User: The target is a DUF1428 domain-containing protein from Verrucomicrobiota.

Target sequence: MKLPGTYLDGFLLPVPTPKLEEYRQLAQQAAAIWIEHGALHYMETAADDLSTEFCRSFTTAADTKEGETVVFAFAIFADRAARDAANAKIMTDERLKAACPVSNSIFDCKRMAFGGFKAIVNE

Starting minibinder: GLGEYKAVLAKYLQELEDGGDDDFEAIFSALMWALFQLFQASRDNPKVHRLADELFDIVDDAMKDDDDPEKSMPEIIELMRELIEEIEAES

Model: All structures and effects here are computed from predictions of the binding interface, not measured.

User: The first step mutates binder Val8 to Met, Tyr12 to His and Ile27 to Leu. Val8 rests on target Met91, Tyr12 hydrogen-bonds to that residue's backbone, and Ile27 grazes target Lys97. What happens?

Model: The calculation strongly disfavors this, so the starting design remains the parent. No reliable binding pose emerges. Disturbed packing around target Met91 is one possible cause.

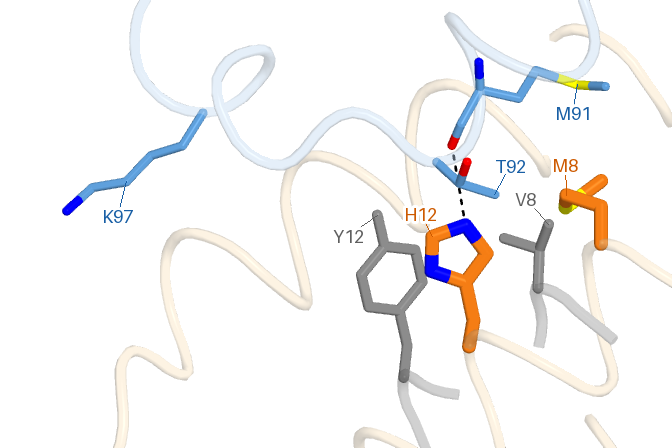
Val8 to Met and Tyr12 to His near target Met91, Thr92 and Lys97, with old side chains gray, new ones orange and target residues blue. The close-ups each come from a single predicted structure, whose polar contacts are dashed; the description keeps to bonds found in a majority of the models.

User: What about Glu15 to Ile, Ala26 to Pro and Phe56 to Trp? Glu15 forms a salt bridge with target Lys97 but lies near target Glu94's like charge. Ala26 touches target Lys97, and Phe56 meets target Val102.

Model: The predicted effect is very negative, with no dependable pose. Isoleucine cannot keep the salt bridge and proline tends to disrupt helices, though neither is tested alone.

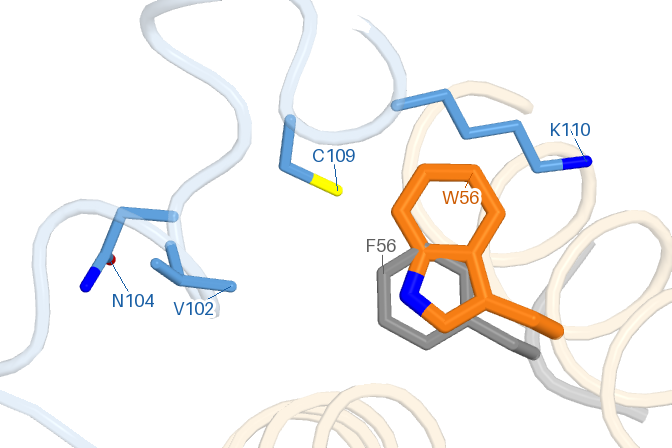
Phe56 to Trp beside target Val102, Asn104, Cys109 and Lys110.

User: And Trp33 to Phe with Asp68 to Lys? Trp33 nestles among target Trp34, Met91, Leu96, Pro101 and Val102, while Asp68, in a loop, has no lasting target contact.

Model: The modelled interaction gets weaker. Phe33 keeps those neighbors and adds target Ile90, and Lys68 stays clear. However, Ser29 loses its hydrogen bond to target Lys97's backbone and Phe56 leaves target Val102. The smaller ring may seat the binder differently.

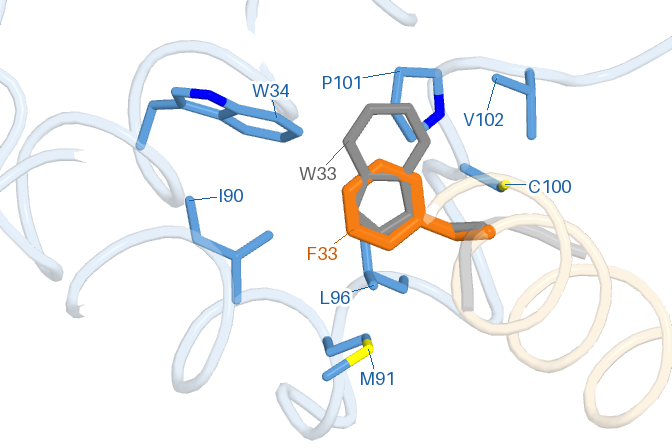
Trp33 to Phe among target Trp34, Ile90, Met91, Leu96, Pro101 and Val102.

User: Next come Glu15 to Gln, Ala26 to Tyr and Asp53 to Gln. Glu15 and Ala26 both meet target Lys97, and Asp53 pairs with target Lys110.

Model: These mutations are heavily disfavored by the calculation, which cannot place the binder reliably. Removing charges that pair with lysines could be costly, and tyrosine may not fit where alanine sits.

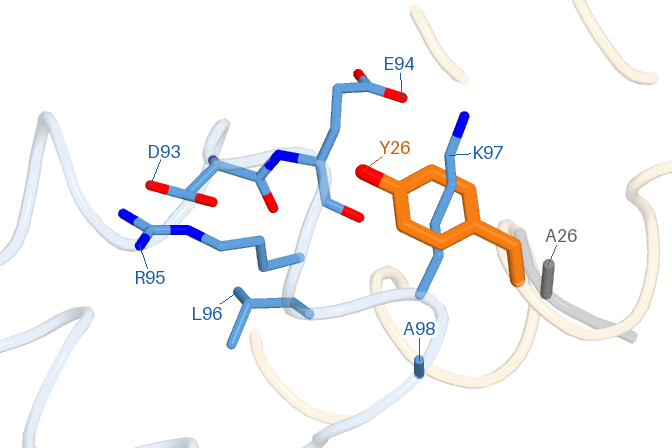
Ala26 to Tyr, overlaid on the parent's pose, near target Leu96, Lys97 and Ala98.

User: How about Tyr5 to Trp, Ala30 to Tyr and Asp60 to Lys? Tyr5 leans on target Met91, Ala30 on target Leu96 and Lys97, and Asp60 hydrogen-bonds to target Asn104.

Model: The modelled interaction gets much weaker, and the pose is uncertain. Crowding at position 30 is plausible, but any of these mutations could contribute.

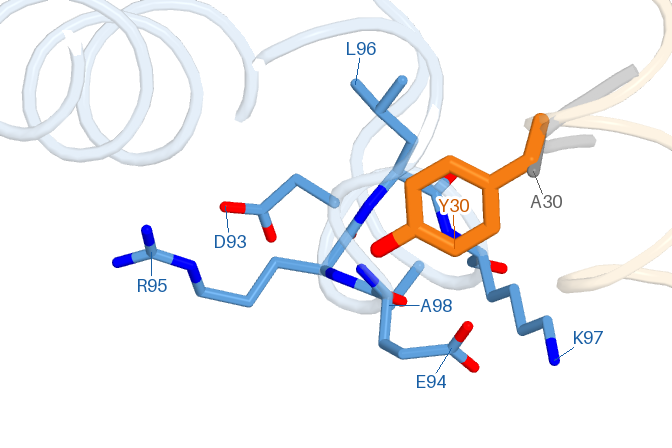
Ala30 to Tyr, overlaid on the parent's pose, near target Glu94, Leu96 and Lys97.

User: What of Tyr12 to Trp and Ser29 to Asn? Tyr12 hydrogen-bonds to the target backbone at Met91, and Ser29 does so at Leu96 and Lys97.

Model: The calculation favors this pair, which becomes the parent. The backbone bonds persist, Trp12 spreads over target Thr92, Asp93, Glu94 and Lys97, and Asn29 adds a hydrogen bond to target Ser103. The broader ring and longer polar side chain may both help.

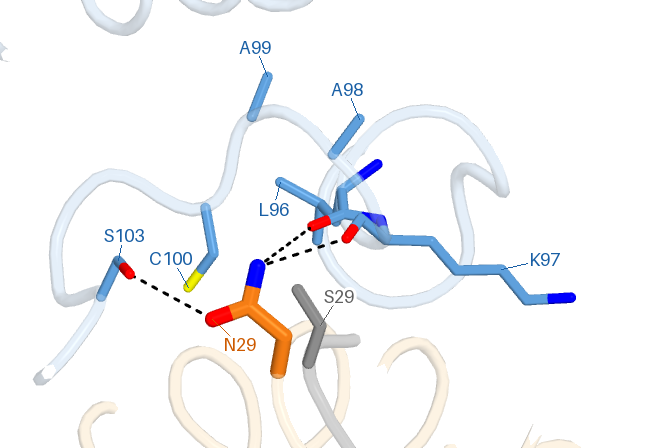
Ser29 to Asn beside target Leu96, Lys97 and Ser103.

User: Consider Glu4 to Val, Trp33 to Ile and Met63 to Asn. Glu4 brushes target Ala88 and Met91, and Met63 brushes target Asn104. Trp33 now also reaches target Phe11, Phe114 and, through a hydrogen bond, Asn87.

Model: The predicted effect is negative. Val4 settles on target Ala88 and Asn63 on target Asn104, but Ile33 touches only target Leu96, Cys100 and Val102. Isoleucine probably underfills the hydrophobic site, and its side chain cannot hydrogen-bond.

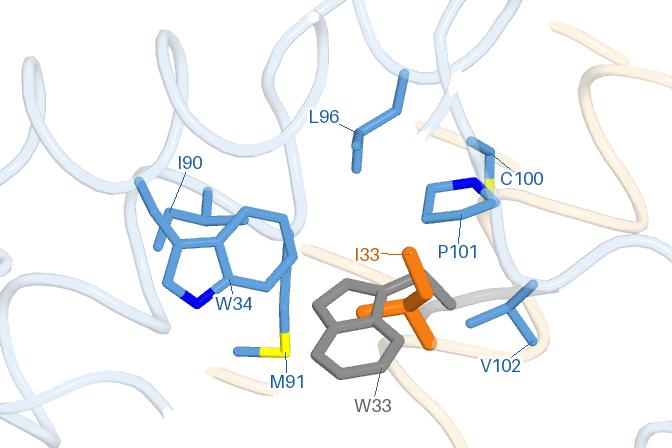
Trp33 to Ile among target Trp34, Met91, Leu96, Cys100 and Val102.

User: What about Phe36 to Trp and Asp57 to Glu? Phe36 lies against target Val102, Met112 and Phe114, and Asp57 forms a salt bridge with target Lys110.

Model: This step is disfavored by the calculation. Both positions keep their contacts and Trp36 adds target Cys109, but Asn29 loses its bonds to the target backbone. The larger side chains may shift the second helix.

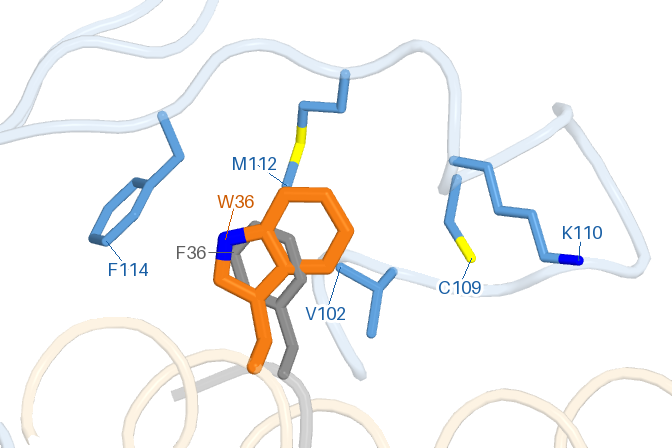
Phe36 to Trp beside target Val102, Cys109, Met112 and Phe114.

User: And Val8 to Ala, Lys11 to His and Phe39 to Tyr? Val8 touches target Met91 and Thr92, Lys11 touches target Thr92 and pairs with target Glu94, and Phe39 has no regular target contact.

Model: The modelled interaction gets stronger, and all three carry into the new parent. Ala8 still meets target Met91, His11 hydrogen-bonds to target Glu94, and Tyr39 stays off the target. Glu4 now rests on target Met91, so smaller side chains may let the first helix sit closer.

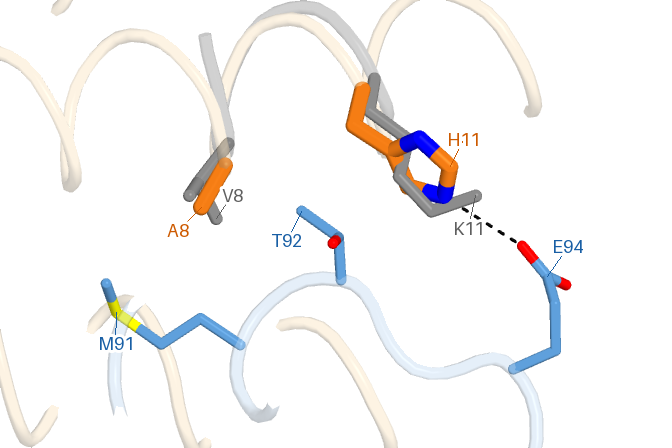
Lys11 to His and Val8 to Ala near target Met91, Thr92 and Glu94.

User: Now take Ala34 to Val, Phe56 to Met and Met73 to Val. Ala34 touches target Met91, Phe56 covers target Val102, Cys109 and Lys110, and Met73 has no stable target contact.

Model: The prediction hardly changes, so the parent stays. Val34 keeps its contact, Met56 and Val73 make no consistent ones, and Asp53 loses its salt bridge. A new hydrogen bond from Gln40 to target Phe114's backbone may compensate.

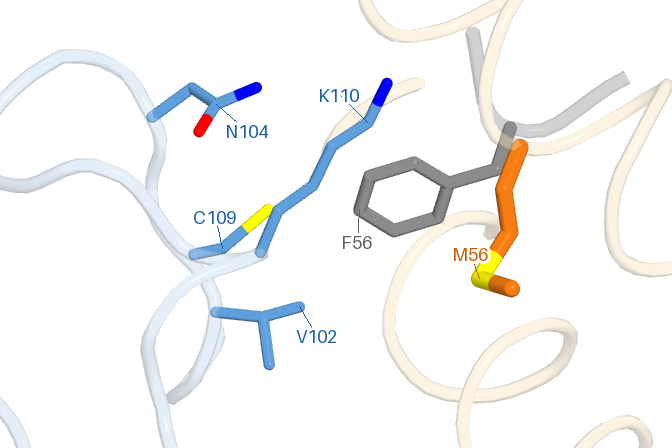
Phe56 to Met near target Val102, Asn104, Cys109 and Lys110.

User: How about Leu31 to Ile and Phe36 to Met? Leu31 is off the interface, while Phe36 meets target Val102, Met112 and Phe114.

Model: The predicted effect is about neutral, and neither is kept. Ile31 stays clear, and Met36 lets go of target Val102, which Asn29 and Met32 pick up. That may offset the contacts Asn29 and Ala30 lose around target Lys97.

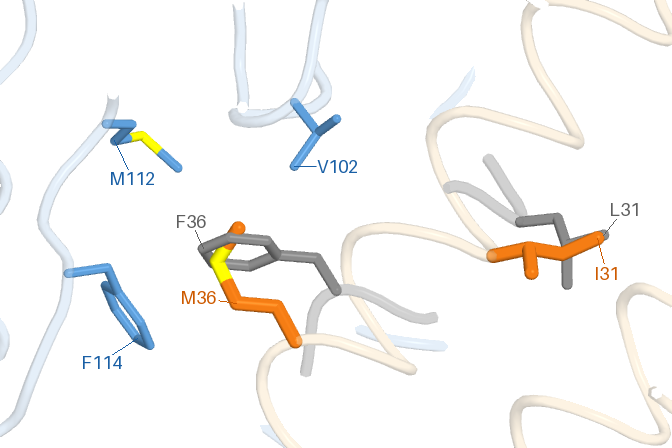
Phe36 to Met and Leu31 to Ile, with target Val102, Met112 and Phe114.

User: What if Ala34 to Val comes with Ala41 to Gln? Ala34 sits against target Met91, and Ala41 has no persistent partner.

Model: The calculation shows no clear preference, leaving the parent in place. Val34 retains target Met91 and Gln41 finds no partner. Gln40 again bonds to target Phe114's backbone, perhaps balancing the contacts Trp33 and Gln37 lose with target Asn87.

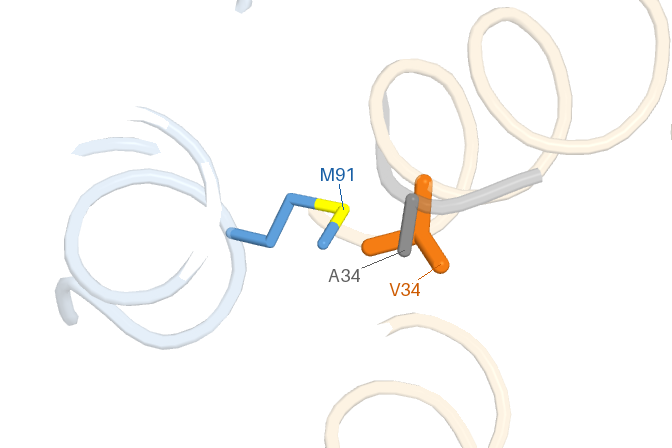
Ala34 to Val beside target Met91.

User: Next are Gln37 to Phe, Ala41 to Gln and Asp60 to Glu. Gln37 hydrogen-bonds to target Asn87 and touches target Met91 and Phe114. Ala41 is free, and Asp60 bonds to target Asn104.

Model: Together they weaken the modelled interaction. Phe37 reaches target Phe11 and Trp34, and Gln41 bonds to target Arg83. But the hydrogen bonds from positions 11, 37 and 60 disappear, which may outweigh those gains.

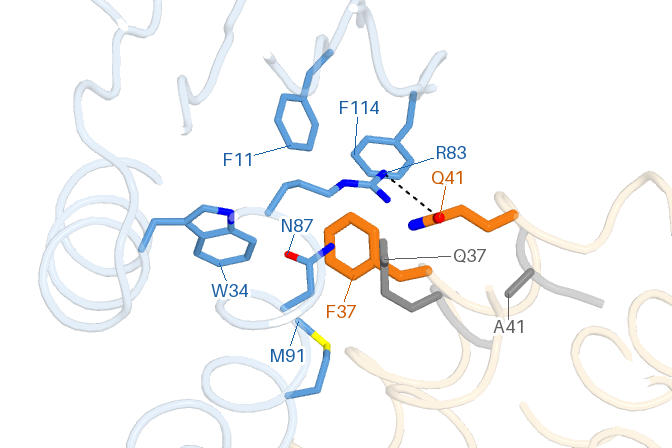
Gln37 to Phe and Ala41 to Gln near target Phe11, Trp34, Arg83, Asn87, Met91 and Phe114.

User: And Glu4 to Phe with Asn29 to Trp? Glu4 rests on target Met91, and Asn29 bonds to target Lys97's backbone.

Model: The predicted effect is sharply negative, with no trustworthy pose. Tryptophan may be too bulky against that backbone, although Phe4 could also contribute.

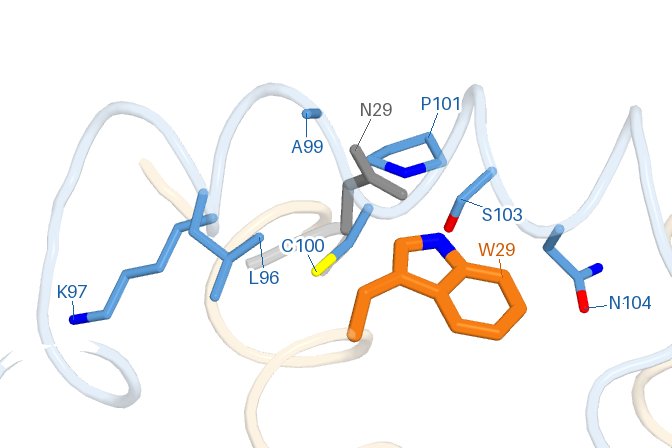
Asn29 to Trp near target Leu96, Lys97, Cys100 and Ser103.

User: What about Ala26 to Gly, Trp33 to Phe and Phe56 to Met? Ala26 touches target Lys97, Trp33 fills the hydrophobic site and bonds to target Asn87, and Phe56 covers target Val102, Cys109 and Lys110.

Model: The calculation disfavors them. Gly26 only skims target Lys97, Met56 disengages, and Phe33 gains target Ile90 but loses Phe11, Phe114 and Asn87. Since Met56 appears in a neutral step, the other mutations are likelier causes.

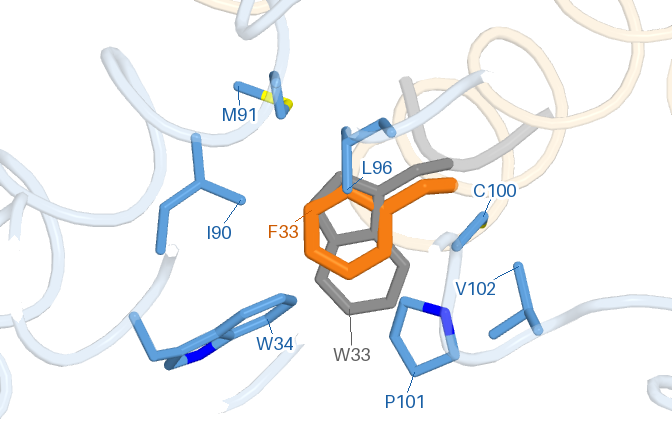
Trp33 to Phe among target Trp34, Ile90, Met91, Leu96, Pro101 and Val102.

User: Suppose Ala26 to Gly and Trp33 to Phe, from those same contacts, come with Met32 to Leu. Met32 lightly touches target Cys100, Val102 and Asn104.

Model: The modelled interaction is again weaker. Gly26 and Leu32 make only glancing contact, and Phe33 also loses target Val102. The missing indole ring probably matters, though glycine may loosen the helix too.

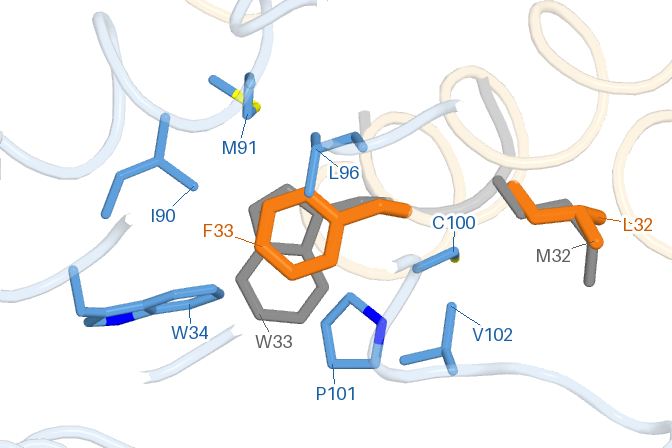
Trp33 to Phe and Met32 to Leu near target Trp34, Ile90, Met91, Leu96, Pro101 and Val102.

User: Which design is best overall, and what does this target want?

Model: The current parent, carrying Val8 to Ala, Lys11 to His, Tyr12 to Trp, Ser29 to Asn and Phe39 to Tyr. Its modelled interaction is far stronger than the starting design's, and its interface is predicted with confidence.

Final sequence: GLGEYKAALAHWLQELEDGGDDDFEAIFNALMWALFQLYQASRDNPKVHRLADELFDIVDDAMKDDDDPEKSMPEIIELMRELIEEIEAES

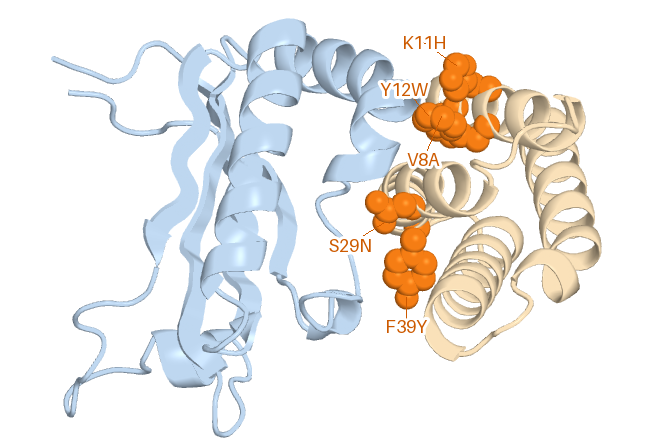
The final complex, with the target pale blue, the binder pale orange and the side chains that differ from the start as orange spheres.

The predictions favor binder Trp33 in the hydrophobic site around target Met91, Leu96 and Val102, where it also hydrogen-bonds to target Asn87. Every step replacing it fares worse, though none changes it alone. On the first helix, they favor Trp12 across target Met91 to Glu94, alongside small Ala8 and hydrogen-bonding His11. Near target Lys97, they favor compact, polar Asn29 and alanines at 26 and 30.

The best design also keeps polar Gln37 and Asp60 facing target Asn87 and Asn104, and acidic Glu15, Asp53 and Asp57 facing target Lys97 and Lys110. Positions 36 and 56 appear to tolerate methionine in place of phenylalanine, and 34 valine in place of alanine. Judging from combined mutations, the predictions argue against large aromatics at 26, 29 and 30, proline or glycine at 26, and trading hydrogen bonds for extra bulk.